A nanobody against Arabidopsis cysteine-rich repeat secretory protein 8

The target is the Gnk2-homologous domain of cysteine-rich repeat secretory protein 8 from Arabidopsis thaliana.

Target sequence: MATFCDDRLSDNFTQTSSYKANRETLLSSLRDRSSLGTYSNATIGLSPDTVYGMFLCRGDLTKTSCSDCVKTATLEITKNNNCTSRKTALIFYEECMVRYSNVSF

Starting nanobody, numbered sequentially along the chain: QVQLVESGGGLVQPGGSLRLSCAASGFTFSNYAMIWVRQAPGKGPEWIAYIEDDYPLYRDDSTKGRFTISRDNAKNTLYLQMTSLKPEDTALYYCARLPSYRSPSGYRGPGTQVTVSS

Predicted structure:
């Protein structure tokens, strides 16, 4: 598992539960969209609690494999204790990647 | 046996360029997404660039402007072209084959040192 809570781009949300709720909504949206294509991005919430995110699946995956990978990635990306309260995180698997951030990318 | 071996690091002045290589063996290289990661002393690992087939992804715009990831599947080799190097780029650079979500074991090389100093 290659999870990154990039300290130079990441900040802890000591902010309200709004960012955390927006992150949950974002990750759920990415899971739903992963059955529709191999790439998507989403933006959830309003400033200063906006969350940006994306997923990318390997182009040769079936829709089922892409969806399964993104489901695993979106659950695991916040499971790492170092990423639990981070505003920016990324998880890489060979089959897919998922990223969220408080800064547009 | 999966092996990744980086090369091309060294000492370079600010503003200089280096091309890093990662030689892969023991697996079908073209089937895997690959990543460059760097780690400075006392810091956590920092992803730099990822490539799946011909689709690169960079950590940020600054990295994209100075670094280029590429691969040559015929030579089983991953590359990182670095330009406009700065002292803050000093780190151990290593390549990695990413783990599967179904089997979370990954592989990385021992790394090549890049030192940017006047």
């Amino acid at each position: 598992m290659a999870t990154f809570c990039d300290d130079r781009l990441s900040d802890n949300f000591t902010q309200t539960s709004s960012y955390k709720a927006n992150r949950e909504t974002l990750l759920s949206s990415l899971r739903d969209r992963s059955s529709l294509g191999t790439y998507s991005n989403a933006t959830i919430g309003l400033s200063p609690d906006t969350v940006y995110g994306m997923f990318l699946c390997r182009g040769d995956l079936t829709k089922t494999s892409c969806s399964d990978c993104v489901k695993t990635a979106t659950l695991e990306i916040t499971k790492n204790n170092n990423c639990t309260s981070r505003k920016t995180a990324l998880i890489f698997y060979e089959e897919c990647m998922v990223r969220y951030s408080n800064v547009s990318f | 046996q999966v092996q990744l071996v980086e090369s091309g690091g060294g000492l370079v002045q600010p503003g200089g360029s280096l091309r890093l290589s990662c030689a892969a063996s023991g697996f079908t290289f073209s089937n895997y997404a690959m990543i460059w990661v760097r780690q400075a002393p006392g810091k956590g690992p920092e992803w730099i660039a990822y490539i799946e087939d011909d689709y690169p992804l960079y950590r940020d715009d600054s990295t994209k402007g100075r670094f280029t990831i590429s691969r040559d599947n015929a030579k089983n080799t991953l590359y990182l072209q670095m330009t406009s190097l700065k002292p803050e780029d000093t780190a151990l650079y290593y390549c990695a084959r990413l783990p599967s979500y179904r089997s979370p074991s990954g592989y990385r090389g021992p790394g090549t040192q890049v030192t940017v100093s006047s």

Every structure and outcome described here is predicted by computation, and none is measured.

The first variant combines E52Q and P99W and ranks about level with the starting design, which is kept. In CDR2, Gln52 still lies against the target's Arg58 and adds a hydrogen bond to its backbone. In CDR3, Trp99 preserves proline's backbone hydrogen bond with target Glu94 and reaches Met1, Ala2 and Tyr93, while binder Leu98 loses touch with Glu94. The added contacts bring no net gain.

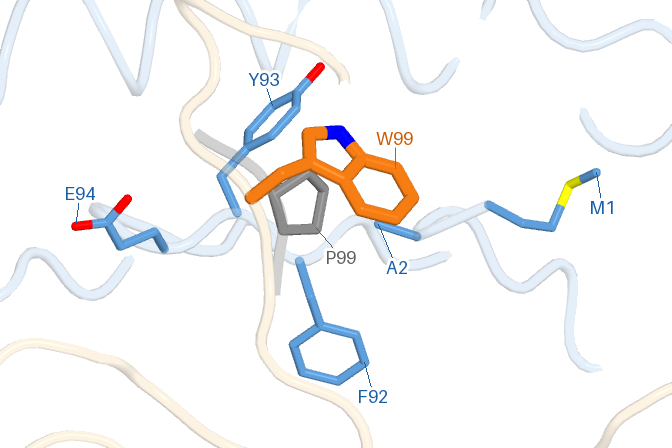
P99W beside target Met1, Ala2, Tyr93 and Glu94, with the old side chain in gray, the new one in orange and target residues in blue. Only one of the repeated predictions is pictured each time, with dashes for its possible hydrogen bonds; the description keeps to bonds found in a majority of the models.

Y32F, P99L and Y101T together rank far worse. The nanobody can no longer be placed reliably, so only the old contacts offer clues. Its Tyr101 originally rests against target Asp68, Cys69, Thr72, Tyr93 and Glu95, bridging a helix and a strand. Threonine is probably too small to cover that surface, though the other mutations may contribute.

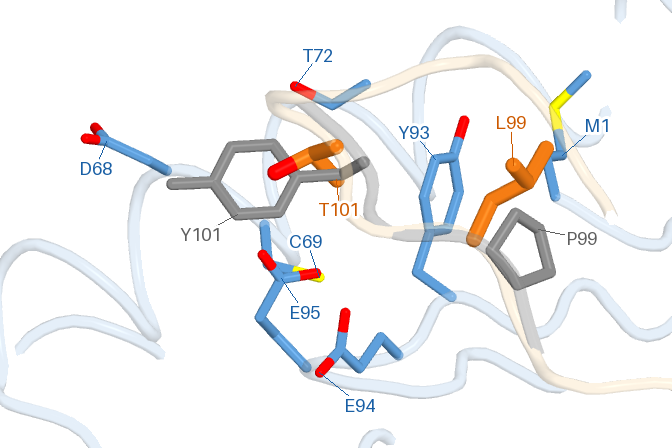
Y101T and P99L with target Asp68, Thr72, Tyr93 and Glu94.

The combination of Y32R, L98Y and Y101L is computed to be strongly unfavorable, and its binding mode is uncertain. It alters the binder side chains lying on target Glu94 (Tyr32), along Phe92 to Glu94 (Leu98) and against the helix (Tyr101). Disturbing any of these could account for the decline.

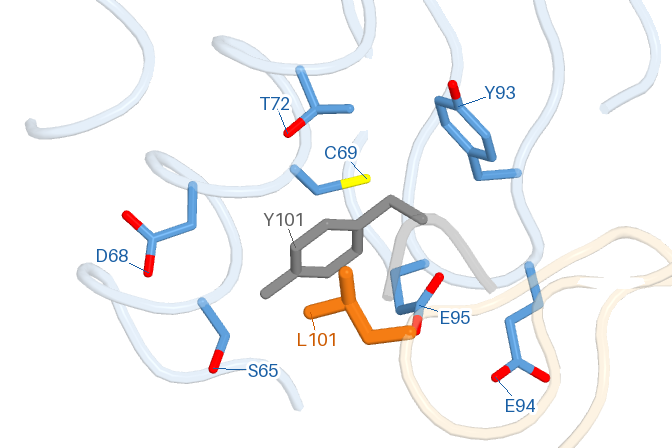
Y101L, with the variant overlaid on the earlier pose, near target Asp68, Cys69, Thr72 and Tyr93.

With P99A and S100K, the design ranks worse, and no dependable complex emerges. The binder's original Ser100 hydrogen-bonds to target Glu95 and lies against Glu94. Lysine might seem a natural partner for these acids, but it may be too long to reproduce serine's close interaction. Alanine may also loosen the loop.

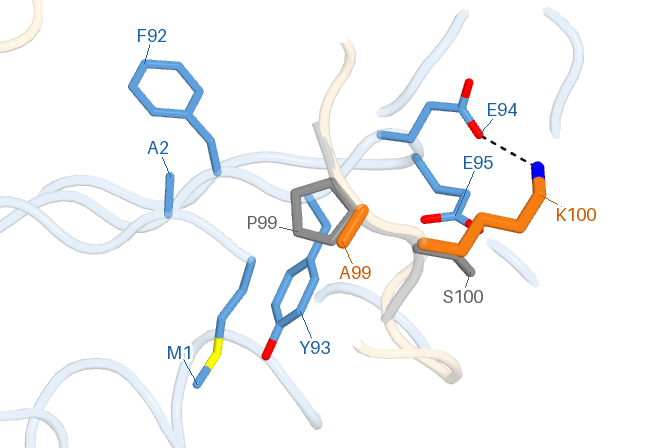
P99A and S100K beside target Tyr93, Glu94 and Glu95.

A variant carrying E52Y, Y55V and Y101R ranks worse. Its placement is unresolved, but it replaces both the glutamate lying on target Arg58 and the aromatic ring spanning helix and strand. Binder Tyr55 has no consistent contact at this stage, so the other two mutations are the more obvious suspects.

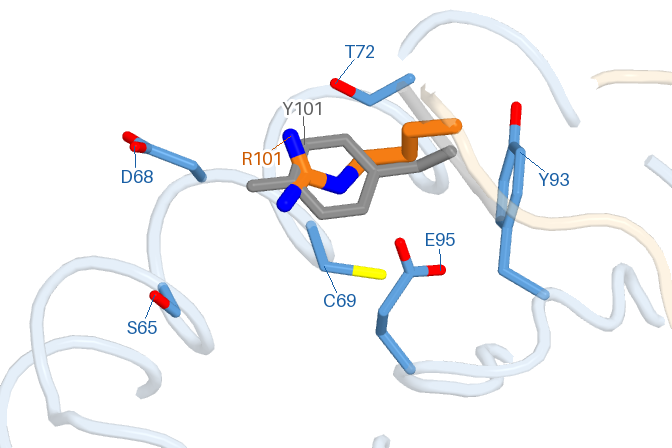
Y101R with target Asp68, Thr72, Tyr93 and Glu95.

Pairing Y55F with L98F is computed to be highly unfavorable and leaves the pose in doubt. Binder Leu98 sits against target Phe92, Tyr93 and Glu94, next to the backbone bond made by binder Pro99. A rigid ring may crowd this spot, which would also fit the earlier variant containing L98Y.

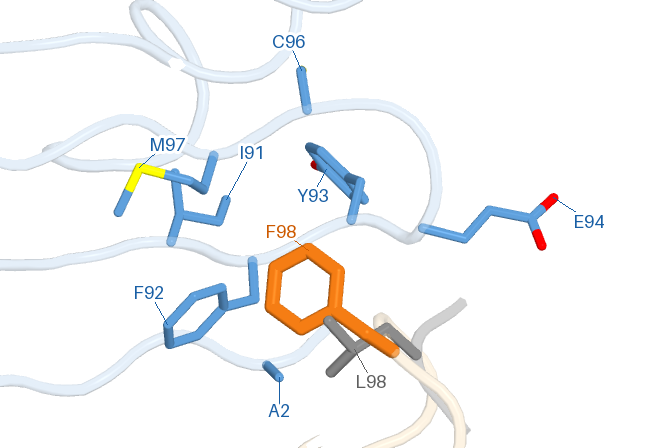
L98F, superimposed on the earlier pose, beside target Phe92, Tyr93 and Glu94.

Y58K with P99L ranks worse, without a trustworthy pose. Binder Tyr58 has no regular target partner, and leucine could in principle keep the backbone bond from position 99 to target Glu94. The old contacts therefore do not explain the result.

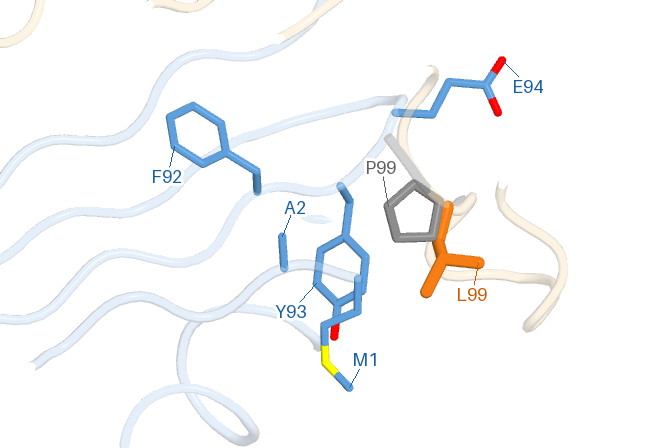
P99L near target Met1, Ala2, Tyr93 and Glu94.

R59K and P99V are computed to be unfavorable as a pair. The prediction settles on no clear arrangement, and the original binder Arg59 only grazes target Asp6. Losing proline's stiffness could matter, but the level result with Trp99 shows that proline is not indispensable.

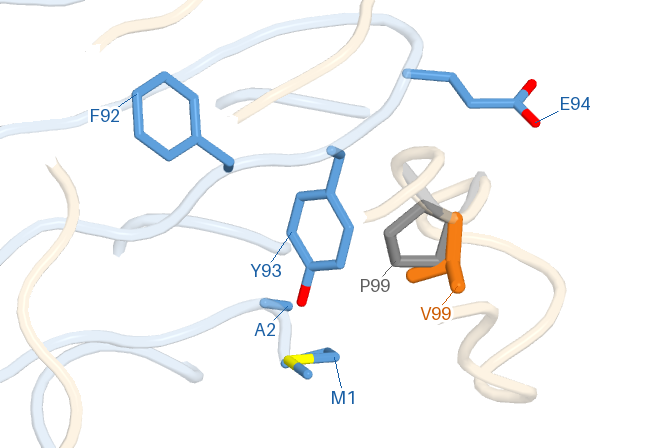
P99V with target Ala2, Phe92, Tyr93 and Glu94.

Introducing E52N, L57Y and R59S gives a variant that ranks better and becomes the best design so far. Where binder Leu57 only brushes target Met97, Tyr57 packs against it and hydrogen-bonds to Arg99. Asn52 stays on target Arg58, and Ser59 gives up the faint contact with target Asp6. Tyrosine, offering a nonpolar ring and a polar tip, is a plausible source of the gain, although its effect is not isolated.

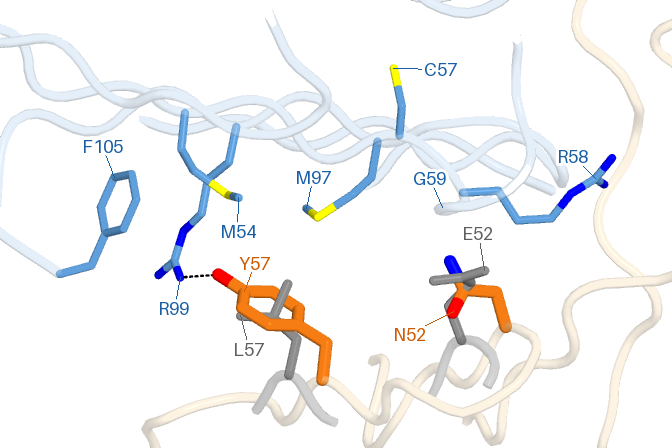
L57Y and E52N with target Arg58, Met97 and Arg99.

On that new background, N52Q, S59R and L98P rank better, and all three are carried forward. The longer Gln52 reaches target Leu56 as well as Arg58 and hydrogen-bonds to the Arg58 backbone. The restored Arg59 forms a backbone hydrogen bond with target Arg99. Pro98 keeps leucine's contacts with target Phe92 and Tyr93, and may stiffen CDR3 in a suitable shape.

Nearby, binder Tyr50 gains contact with target Met97, binder Asp53 bonds to the backbone of target Gly59, and binder Tyr57 settles against target Arg99. Binder Ile35 loses target Phe4. With changes this widespread, no single mutation can take the credit.

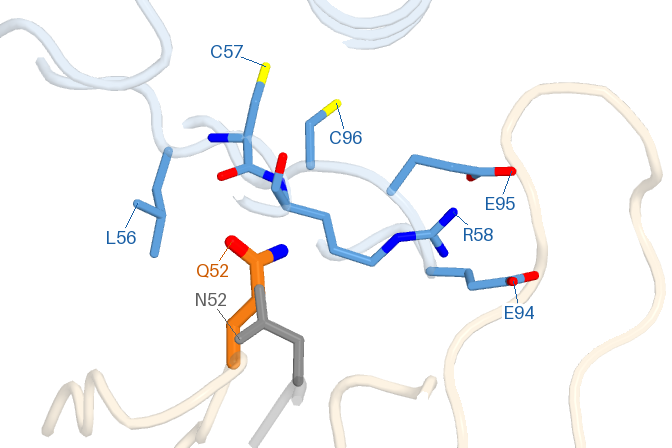
N52Q beside target Leu56, Cys57 and Arg58.

The variant with Y32A, D53E and Y101R ranks far worse than the best design so far. Ala32 hardly reaches target Glu94, and Glu53 trades the bond to target Gly59 for a position near the similarly charged Asp60. Arg101 keeps the backbone bond to target Glu95 but packs only against Asp68. A new salt bridge from binder Arg97 to target Glu94 apparently cannot offset the lost packing, the likely repulsion and the loss of binder Ser100's hydrogen bond.

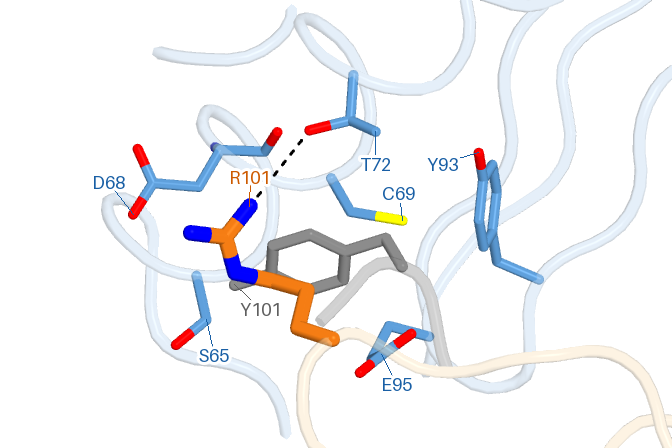
Y101R near target Asp68, Cys69, Thr72 and Glu95.

Y55F together with Y101S ranks worse. Binder position 55 still has no stable contact. Ser101 stays against target Cys69, Thr72 and Tyr93 and adds a hydrogen bond to Glu95, but no longer packs against Asp68 or Glu95. Binder Gln52 also loses its hydrogen bond, while binder Arg59 gains a salt bridge with target Asp6. The new polar contacts seem a poor exchange for tyrosine's broad coverage.

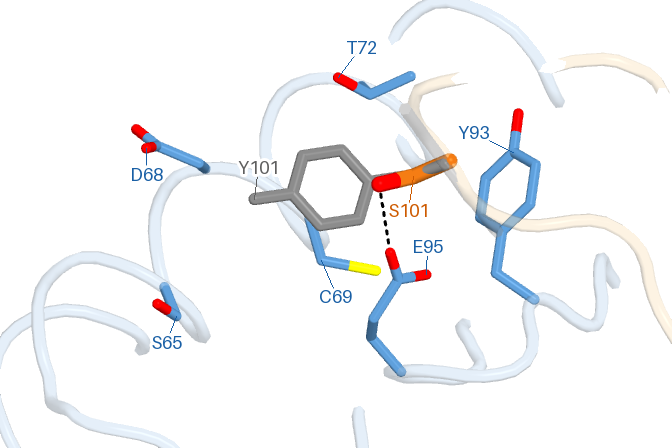
Y101S with target Asp68, Cys69, Thr72, Tyr93 and Glu95.

Making Y50F, R59L and P98E at once is computed to be very unfavorable, and the complex becomes ill defined. Binder Pro98 lies on the aromatic target residues Phe92 and Tyr93, where a glutamate would probably be costly to bury. Removing the binder's Tyr50 hydroxyl and Arg59 charge may add to the penalty.

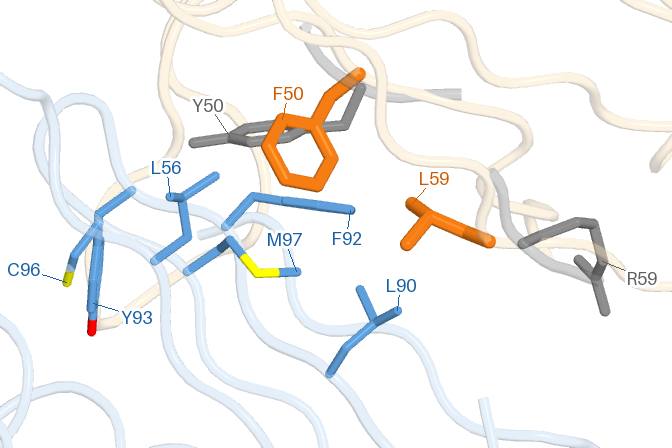
Y50F and R59L, mapped onto the earlier pose, with target Leu90, Phe92 and Met97.

With I35L, Y55F and S100D, the nanobody ranks worse. Leu35 touches target Phe4 as well as Phe92, and Phe55 finds no lasting partner. Asp100 loses serine's hydrogen bond and brings a negative charge close to target Glu94 and Glu95. That repulsion is the likeliest cause, though binder Arg59 also ends up near the positive target Arg8.

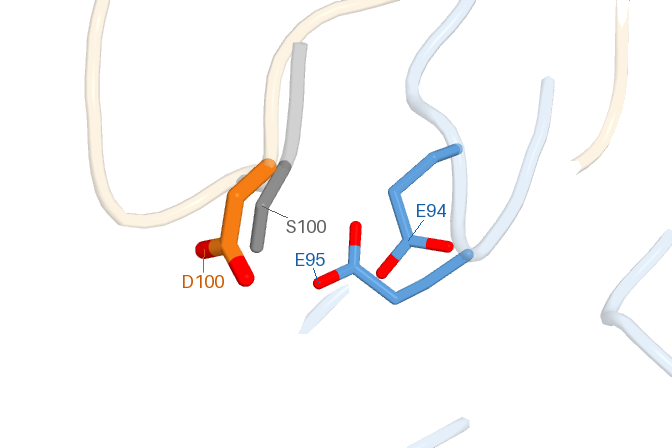
S100D beside target Glu94 and Glu95.

The set of Y32L, A33G and S100T is computed to be unfavorable. Target Glu94 keeps its contact with binder position 32 and gains both a backbone hydrogen bond with Gly33 and a salt bridge with binder Arg97. However, Thr100 rests on target Glu94 and Glu95 without serine's hydrogen bond, and binder Gln52 loses its bond to target Arg58. These losses may outweigh the gains.

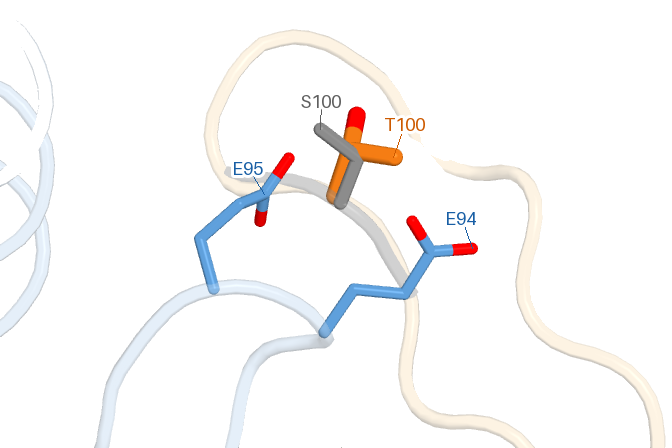
S100T next to target Glu94 and Glu95.

Q52M, Y57M and P99A leave the ranking essentially unchanged and are not adopted. Met52 exchanges glutamine's hydrogen bond for wider packing that takes in target Cys57 and Cys96. Met57 retains target Met54 and Met97 but loses Arg99, while Ala99 keeps the backbone bond with target Glu94 and loses Met1. These binder positions appear to accept different chemistry, at least in this combination.

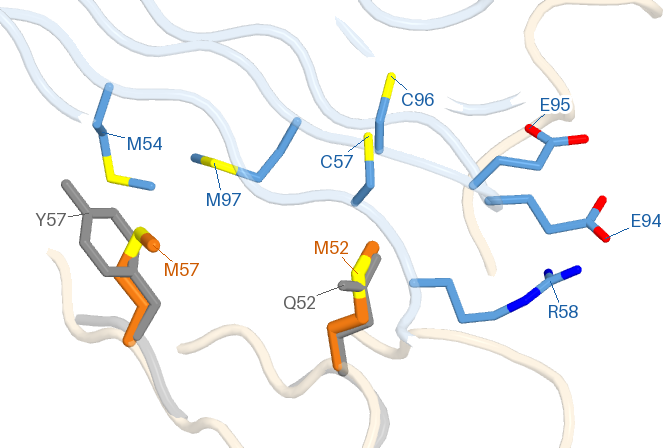
Q52M and Y57M with target Met54, Cys57, Arg58, Cys96 and Met97.

P56I combined with Y57L ranks better, and both mutations are kept. Ile56, like the proline before it, has no consistent target contact. Leu57 gives up tyrosine's packing and hydrogen bond, merely skimming target Leu90, Met97 and Arg99, and binder Gln52 and Asp53 lose their bonds to the target backbone. Binder Tyr55, however, now lies against target Met54. CDR2 may shift favorably once its proline is gone, but the contacts alone do not explain the improvement.

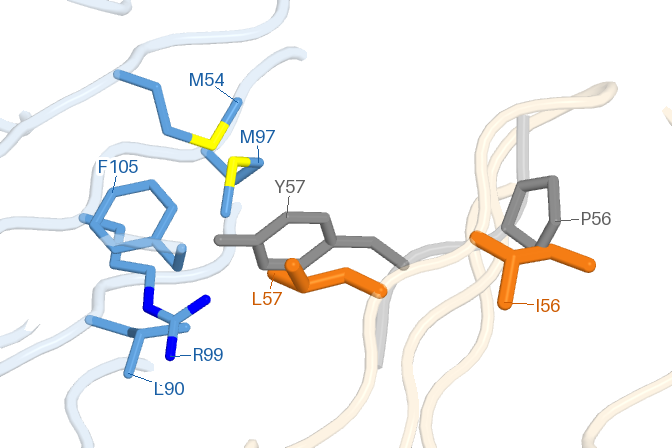
Y57L and P56I near target Met54, Leu90, Met97 and Arg99.

This variant is the best overall, ranking far better than the start with a confidently predicted interface. Since binder positions 57 and 59 are back to their original residues, its net mutations are E52Q, P56I and L98P.

Final sequence: QVQLVESGGGLVQPGGSLRLSCAASGFTFSNYAMIWVRQAPGKGPEWIAYIQDDYILYRDDSTKGRFTISRDNAKNTLYLQMTSLKPEDTALYYCARPPSYRSPSGYRGPGTQVTVSS

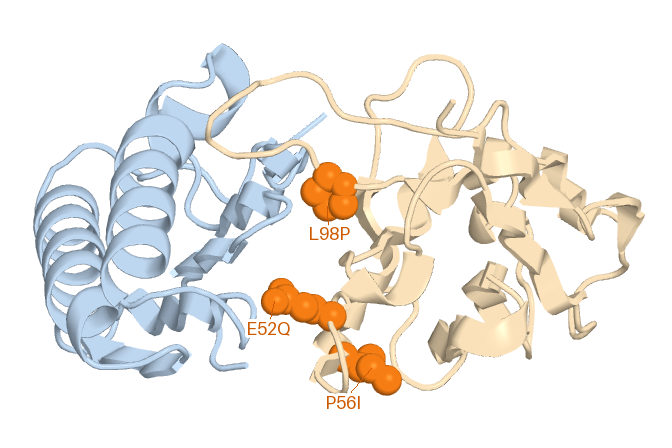
The whole final complex, with the target in pale blue, the binder in pale orange and side chains that differ from the start as orange spheres.

The predictions favor a binder whose CDR3 fits closely along the target from Phe92 to Glu95. Binder position 98 suits proline or leucine against target Phe92 and Tyr93. Position 99 supplies a backbone hydrogen bond to target Glu94, with proline the safest choice, although tryptophan and alanine each appear in a neutral variant. Position 100 favors a small serine that bonds to target Glu95, and position 101 a tyrosine broad enough to reach from target Tyr93 and Glu95 to the helix at Asp68, Cys69 and Thr72.

Alongside this loop, the binder's hydrophobic Ile35, Val37, Trp47 and Tyr50 cover the target patch of Phe4, Leu90, Phe92 and Met97. Binder Tyr32 rests on target Glu94, and binder Asp60 forms a salt bridge with target Arg99. CDR2 allows more variation, and its best-ranked form has Gln52 on target Leu56 and Arg58 and Tyr55 on target Met54 and Leu56, followed by aliphatic side chains at binder positions 56 and 57.

The predictions argue against aromatic or acidic residues at binder position 98, charged or bulkier residues at 100, replacing Tyr101, and placing acids near target Asp60, Glu94 or Glu95. Variants that change binder Tyr32 or Tyr55 also consistently rank worse. Because every variant carries more than one mutation, each of these preferences is inferred from combinations.